Nanobody design against the Pseudomonas TrfB repressor protein

The target was a Pseudomonas TrfB transcriptional repressor protein domain-containing protein.

Target sequence: MPERYTLEHWEQCLPAMKRLHPDTLAIARAVFVDGVKPIEVARHTGRSAQNVNSALKRVEPYLQKGAAGLVFVGVWLPPDLAEQVRQMAAQYEPNEGGSPQ

Starting nanobody, numbered sequentially along its chain: EVQLVESGGGLVRAGGSLRLSCAASLRGFIMSLYAVGWFRQDPGKEREFVAAIYWGDGRTSYPDSVKGRFTISKDNARNAVYLQMNNLKPEDTAVYYCAVLRLSNPRSEEAAYWGQGTQVTVSS

Backbone model:
Amino acid sequence: MPERYTLEHWEQCLPAMKRLHPDTLAIARAVFVDGVKPIEVARHTGRSAQNVNSALKRVEPYLQKGAAGLVFVGVWLPPDLAEQVRQMAAQYEPNEGGSPQ
Amino acid sequence: EVQLVESGGGLVRAGGSLRLSCAASLRGFIMSLYAVGWFRQDPGKEREFVAAIYWGDGRTSYPDSVKGRFTISKDNARNAVYLQMNNLKPEDTAVYYCAVLRLSNPRSEEAAYWGQGTQVTVSS
Repeated sequence: MPERYTLEHWEQCLPAMKRLHPDTLAIARAVFVDGVKPIEVARHTGRSAQNVNSALKRVEPYLQKGAAGLVFVGVWLPPDLAEQVRQMAAQYEPNEGGSPQ
Repeated sequence: EVQLVESGGGLVRAGGSLRLSCAASLRGFIMSLYAVGWFRQDPGKEREFVAAIYWGDGRTSYPDSVKGRFTISKDNARNAVYLQMNNLKPEDTAVYYCAVLRLSNPRSEEAAYWGQGTQVTVSS
């Protein structure tokens, strides 16, 4: 069974996941928060097991960053300040070679 | 965000009827992955499964204690679930809770989300 997270944790991480497709988020919530087994998601939605697992792999890193105590910040800044923020954040960005899709 | 709001409880004499309603706010859910149902509990006793309806295909489930007397139904457009309770008996007295249930165990007290409960009292 995949790791479970509280609804509160899910909601705290959700702003960082805005770009993810709503179906991806709904699948991941069902599994990571509500404890629905991935095989049952595939069965009841008609999706392939690979499709369900892809959704989980896309979401899980965001939940793990929240569990490690990281907080997502989304703000508008002038270019020079944005570069400073990007520099400070770089140490917390793991190598993501082969991002799943 | 999840909100389950029960209504329709009250006092009724034995042999009477009540209809409970549960309005559910479940934005961002794939509802076919869930069932919605009712549980009840007396003070000092364990919670008892009463009825469930699978959202995807509309299958229903009841324990023998209420089968034939209680009917669960849903309204997809309103995201609402109803419990029609007929031929009520004093032993049906309890707090009734609306709940969102996992497909793997819809009769479990381990619901994913619970409502606040509504009191049903059946007098002899």

The structures and binding effects described here, however plausible, were all computed and never measured.

The first candidate, R102Y, was predicted to weaken binding. In CDR3, Arg102 had rested against the target's Asp34 and hydrogen-bonded to its backbone, although it also lay near the like-charged target Arg4. The tyrosine variant could not be placed reliably. Arginine's fit beside the acidic residue probably mattered more than the nearby repulsion, and the starting design remained the baseline.

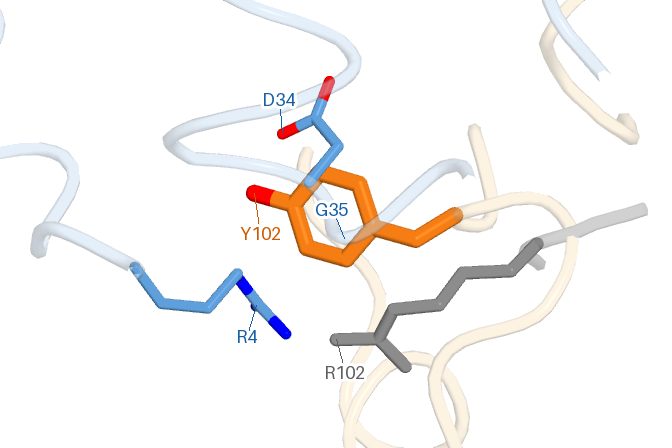
R102Y with target Arg4, Asp34 and Gly35, showing the old side chain in gray, the new one in orange and the target's residues in blue. The close-ups each come from a single predicted structure, whose polar contacts are dashed; only those that persist from model to model count as bonds in the text.

With G28N in CDR1, predicted binding strengthened. Gly28 had only grazed target Ala26 and Arg29, whereas asparagine lay against Pro22 and Leu25 on the same helix. The binder's Ile30, Leu33 and Tyr113 also gained contacts with target Thr45, His44 and Leu7, respectively. The added side chain seemed to fill unused space and help seat the loop. This candidate became the baseline.

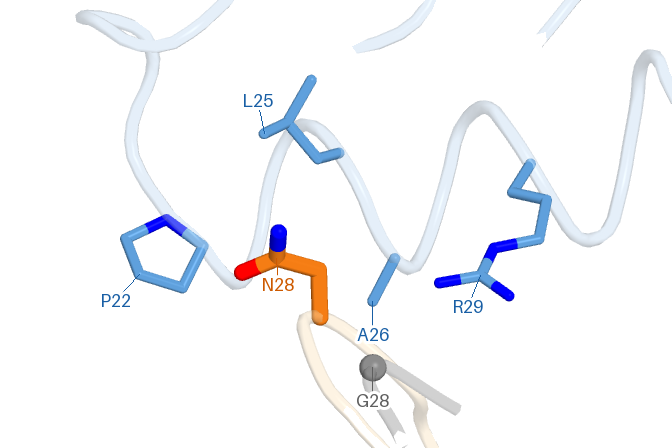
G28N beside target Pro22, Leu25, Ala26 and Arg29.

Combining L33F and Y113V was predicted to weaken binding greatly. Leu33 in CDR1 had sat against target Val41 and His44, while Tyr113 in CDR3 had touched target Leu7 and Arg29 and hydrogen-bonded to Asp34. No dependable complex emerged. Phenylalanine may have been too bulky, or valine too short and unable to supply the hydrogen bond. Neither was kept.

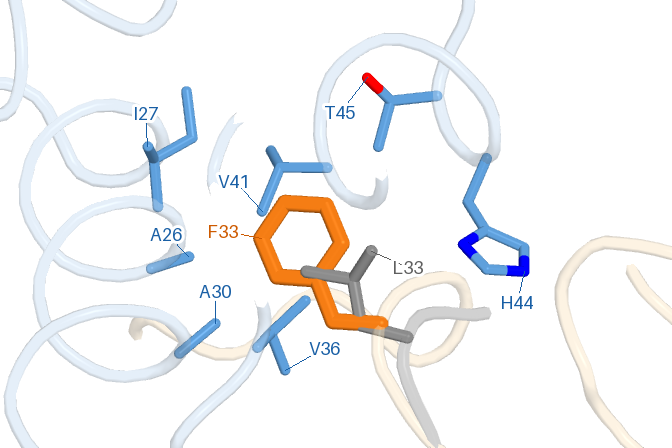
L33F among target residues including Ala30, Val41, His44 and Thr45.

The next candidate paired Y34I with E110S and was predicted to strengthen binding. Tyr34 in CDR1 had hydrogen-bonded to target Asp34, but isoleucine made no lasting contact, and neither did either residue at CDR3 position 110. The binder's Tyr113 also left Asp34. In exchange, its Ile30 reached target Asp23 and Ile27, its Ser32 bonded to the backbone of target His44, and its Arg102 moved clear of target Arg4. The gain may have come from this reseating, though neither replacement could be credited alone. Both entered the baseline.

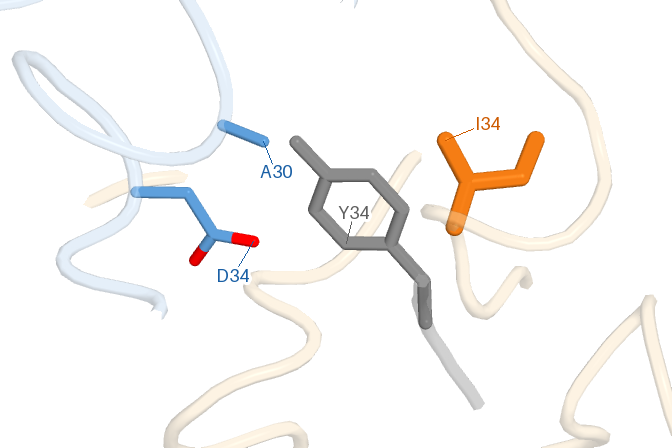
Y34I near target Ala30 and Asp34.

I34Y together with G56N weakened predicted binding. The restored tyrosine recovered its hydrogen bond to target Asp34, which also bonded to the binder's Tyr113 and formed a salt bridge with its Arg102. In CDR2, Asn56 bonded to target His44, where glycine had made no regular contact. However, Arg102 again approached target Arg4, and CDR1 lost its hold on target Asp23, Arg29 and the His44 backbone. The new polar contacts apparently did not make up for a less well seated loop, and the baseline stood.

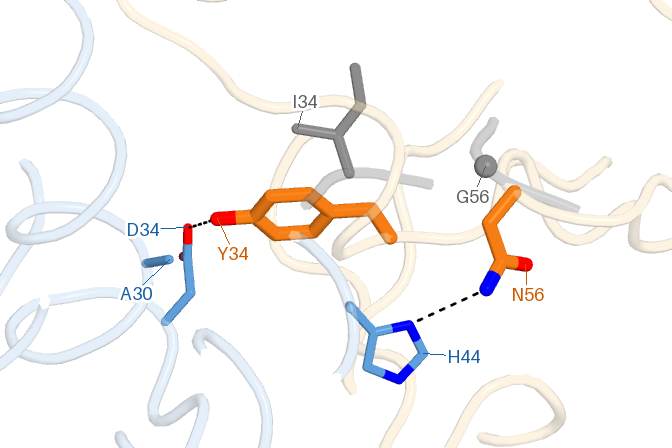
I34Y and G56N with target Ala30, Asp34 and His44.

For D57T, the prediction was much weaker binding. Asp57 in CDR2 had no persistent contact with the target, yet the threonine variant lacked a credible binding position. The contacts did not explain this, although aspartate might have supported the loop's turn. The replacement was dropped.

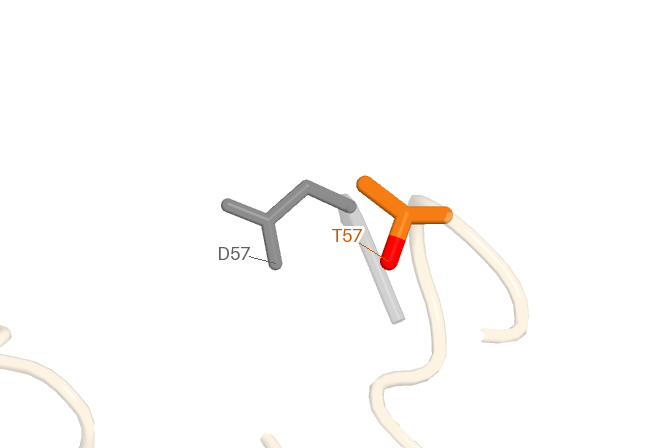
D57T, with no target residue near enough to be drawn.

R27Y left predicted binding essentially unchanged. Arginine and tyrosine at this CDR1 position both merely brushed target Arg29, and an added contact between the binder's Leu33 and target Ala30 brought no evident benefit. This side chain seemed peripheral, and the baseline kept arginine.

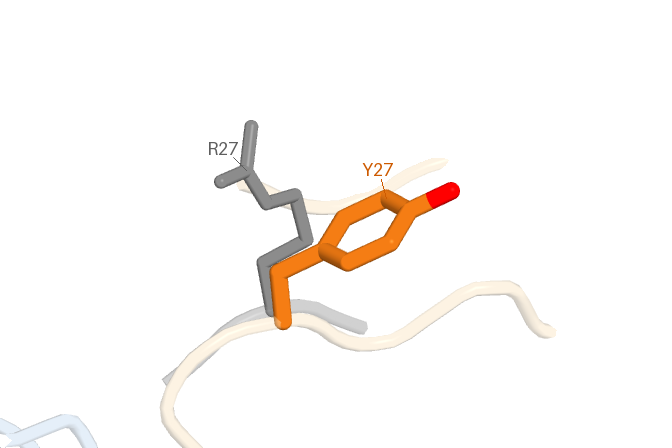
R27Y, with no target residue within drawing range.

A candidate carrying I34Y and N105D was predicted to weaken binding and was set aside. Unlike isoleucine, Tyr34 lay against target Ala30 and bonded to target Asp34, while CDR3 position 105 stayed out of regular contact. The binder's Tyr113 gained bonds to target Arg29 and Asp34, but its Asn28 lost a backbone bond to Arg29, its Ile30 left target Asp23 and Ile27, and its Arg102 neared target Arg4. Both returns to tyrosine had thus disturbed CDR1's grip on the helix, suggesting a cost to that residue, though each came with another replacement.

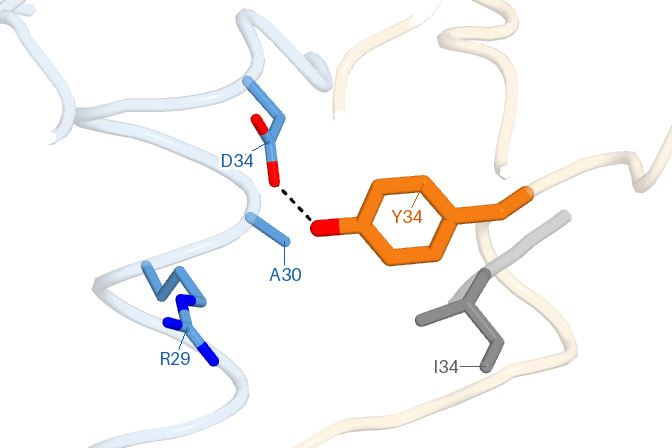
I34Y beside target Arg29, Ala30 and Asp34.

Predicted binding weakened sharply with I30M and L103K. Ile30 in CDR1 had nestled among target Asp23, Ala26, Ile27 and Thr45. Leu103 in CDR3 had covered target Val36 and His44 while its backbone bonded to Asp34. The candidate could not be positioned with confidence and was discarded. Methionine may have fitted the first site poorly, or lysine may have brought an unwelcome charge to the second.

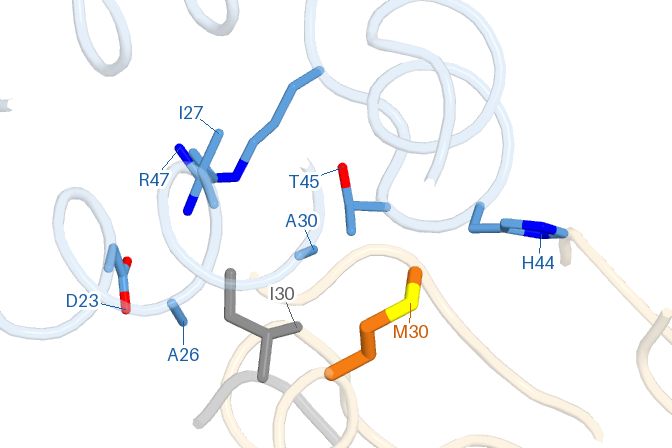
I30M among target residues including Asp23, Ala26, Ile27 and Thr45.

R59S was also predicted to weaken binding greatly, so arginine stayed. This CDR2 residue had no stable contact with the target, and the serine variant yielded no reliable complex. The contacts offered no explanation.

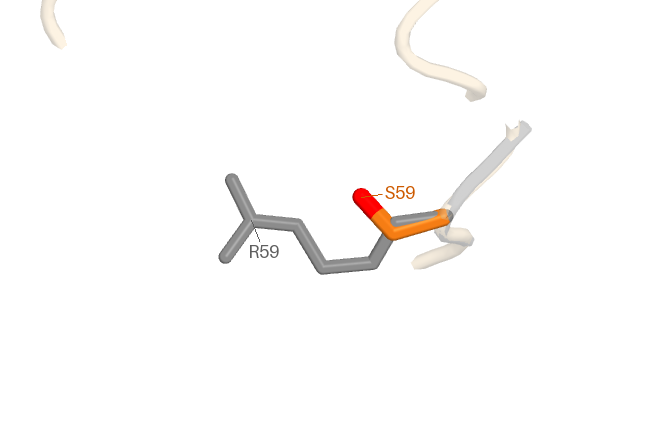
R59S laid onto the baseline's pose, with no target residue close enough to show.

The pairing of I30L and A111F was predicted to weaken binding severely and was not retained. Ile30 had occupied its site between target Ala26 and Thr45, while Ala111 in CDR3 had made no consistent contact. With no trustworthy model of the complex, the cause remained open. Leucine branches farther from the backbone than isoleucine and might have fitted differently, or phenylalanine might have crowded CDR3.

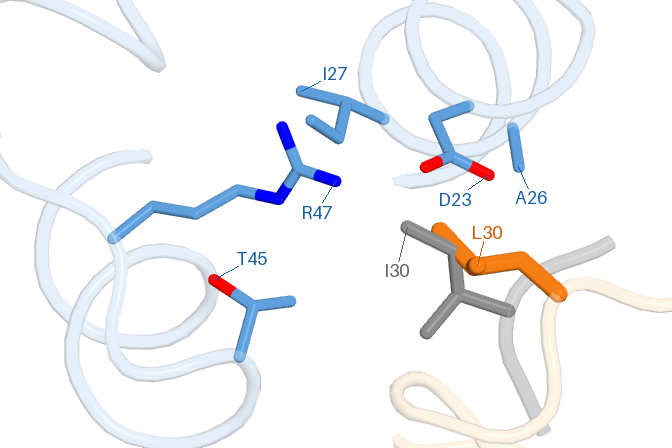
I30L with target Asp23, Ala26, Ile27, Thr45 and Arg47.

L33I with S104D likewise gave far weaker predicted binding. Leu33 had contacted target Val41, His44 and Thr45, and Ser104 in CDR3 had hydrogen-bonded to both the backbone and the side chain of target Asp34. No convincing arrangement was found for the variant. Aspartate would set one negative charge against another, although isoleucine's different shape could also have contributed. The baseline was unchanged.

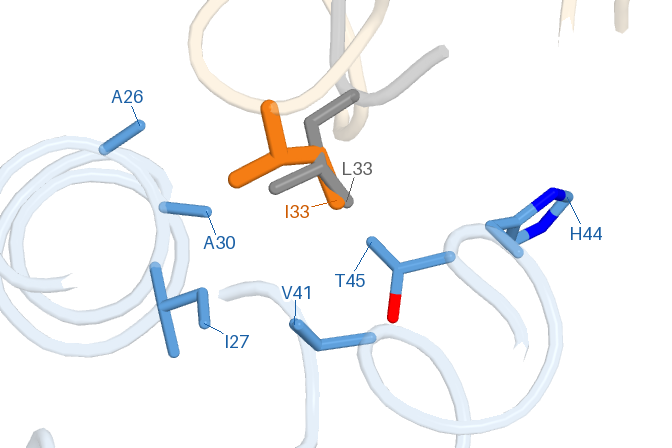
L33I among target residues including Ala30, Val41, His44 and Thr45.

Together, G56N and A111S were predicted to strengthen binding. Neither original residue had held a contact, whereas Asn56 hydrogen-bonded to target His44 and Ser111 lightly touched target Leu7 and Val33. The binder's Leu33 traded target His44 for Ala30, its Ile30 lost target Ile27, and its Arg102 drew near target Arg4 again. The new hydrogen bond was a plausible source of the gain, but it had also formed in the weaker candidate with Tyr34, and neither replacement was tested alone. Both were carried into the baseline.

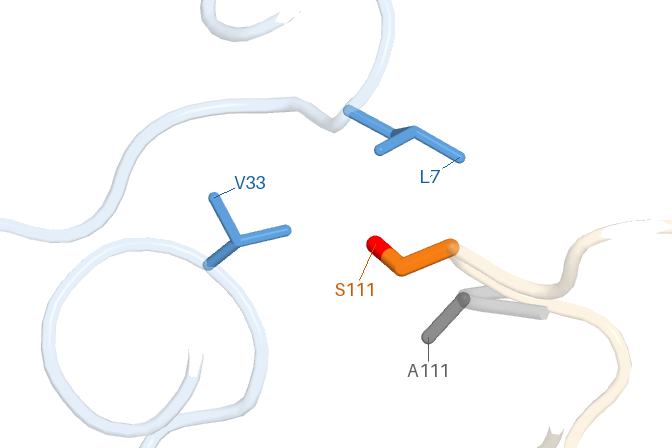
A111S near target Leu7 and Val33.

Introducing L33F and R102Y was predicted to weaken binding markedly. Leu33 had fitted against target Ala30, Val41 and Thr45, and Arg102 had held the backbone of target Asp34. The resulting complex was too uncertain to interpret. R102Y had already been unfavorable alone, so the cost of phenylalanine could not be separated out. Both were dropped.

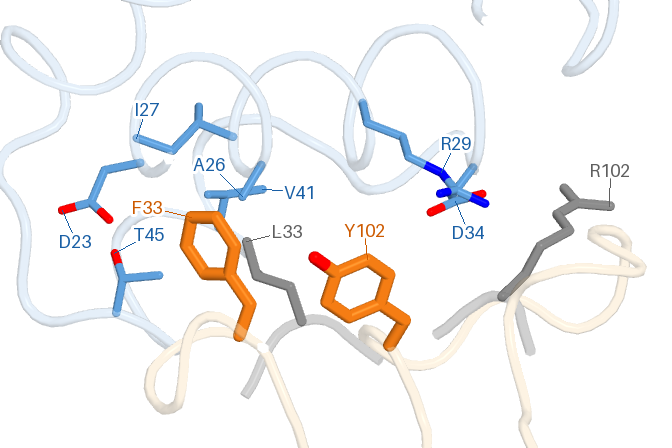
L33F and R102Y with target residues including Ala26, Asp34, Val41 and Thr45.

Much weaker binding was predicted for N56S with S104G, and the baseline held. Asn56 had bonded to target His44, and Ser104 to the backbone of target Asp34. The variant had no well-defined placement. Serine might have been too short to reach the histidine, while glycine had no hydroxyl to offer Asp34.

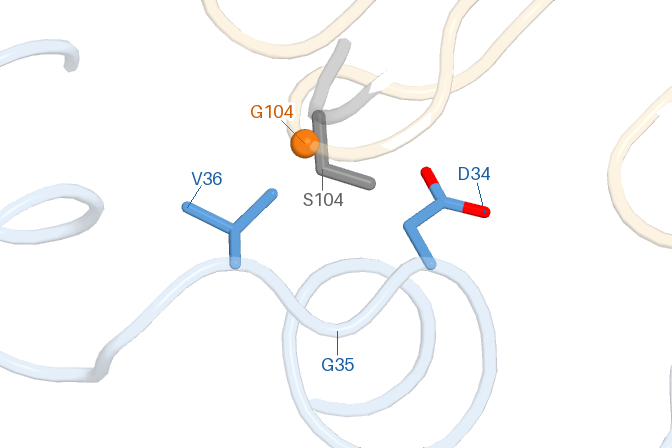
S104G laid onto the baseline's pose, near target Asp34, Gly35 and Val36.

The candidate with S104Y and Y113I was predicted to weaken binding greatly and was not adopted. It replaced the small serine bonded to the target's Asp34 backbone, along with the tyrosine that now lay against target Leu7 and Arg29 and bonded to Glu11. No reliable complex formed in the model. A ring at position 104 may have crowded the target, and isoleucine at 113 could not have reproduced tyrosine's hydrogen bond.

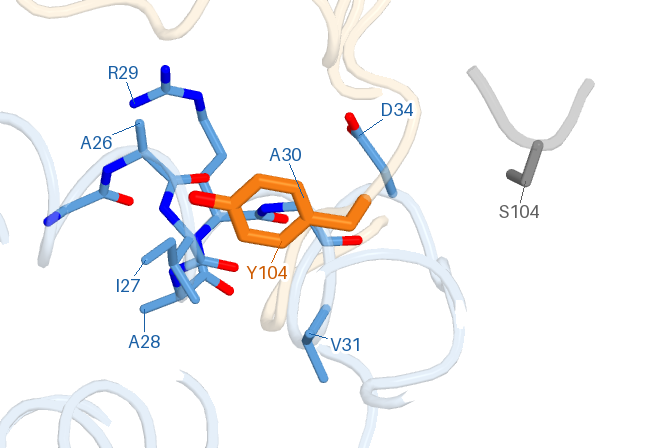
S104Y laid onto the baseline's pose, with target residues including Arg29, Ala30, Val31 and Asp34.

On its own, S104G was enough to weaken predicted binding sharply. Serine's bond to the target's Asp34 backbone gave way to a complex that could not be modelled dependably. The missing hydroxyl, or glycine's greater flexibility, probably loosened this part of CDR3. This could account for the earlier result with N56S, leaving that replacement's own effect unknown. Serine was retained.

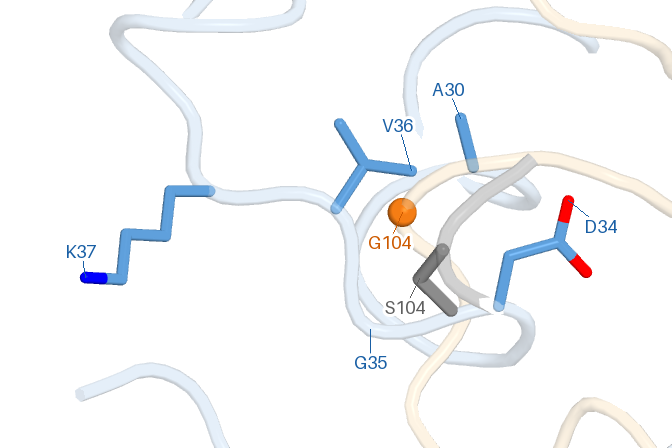
S104G laid onto the baseline's pose, near target Ala30, Asp34, Gly35, Val36 and Lys37.

L103E was predicted to weaken binding substantially as well, and leucine stayed. It had lain across target Val36 and His44, whereas the glutamate variant found no convincing fit. Since the candidate containing lysine here had also fared badly, this patch probably favored a nonpolar side chain over either charge.

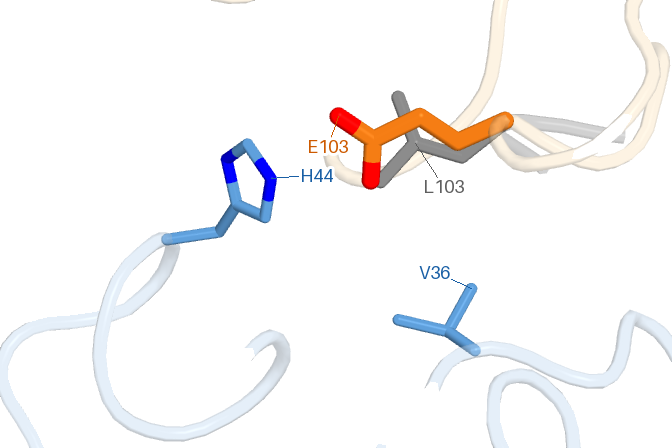
L103E laid onto the baseline's pose, beside target Val36 and His44.

The best design overall carried G28N, Y34I, G56N, E110S and A111S. It was predicted to bind much more strongly than the starting nanobody, although confidence in its modelled interface was only moderate.

Final sequence: EVQLVESGGGLVRAGGSLRLSCAASLRNFIMSLIAVGWFRQDPGKEREFVAAIYWNDGRTSYPDSVKGRFTISKDNARNAVYLQMNNLKPEDTAVYYCAVLRLSNPRSESSAYWGQGTQVTVSS

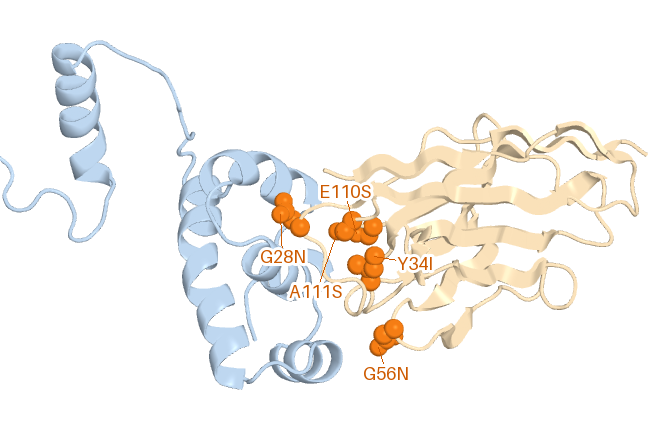
The whole final complex, with the target in pale blue, the binder in pale orange and side chains that differ from the start as orange spheres.

The predictions favored a binder whose CDR1 sat closely against the target's helices. Asn28 covered target Pro22 and Leu25 and was the only gain traced to a single replacement. Phe29 lay against target Arg29, while the aliphatic Ile30 and Leu33 filled the surface around target Ala26, Ala30, Val41 and Thr45. The polar Ser32 and Asn56 bonded to target His44. In CDR3, the predictions favored Arg102 and the small hydroxyl side chain of Ser104 at the target's Asp34 backbone, nonpolar Leu103 over target Val36, and Tyr113 spanning target Leu7, Glu11 and Arg29.

The clearest replacements to avoid were tyrosine at binder position 102, glutamate at 103 and glycine at 104, along with D57T and R59S, whose predicted costs went unexplained. Changes at positions 30, 33 and 113 fared badly, but only ever in pairs. Isoleucine at 34 and serines at 110 and 111 were likewise favored only in combination, and position 27 accepted tyrosine without benefit. Extra hydrogen bonds to the target's Asp34 side chain were not favored when they came at the expense of CDR1's fit.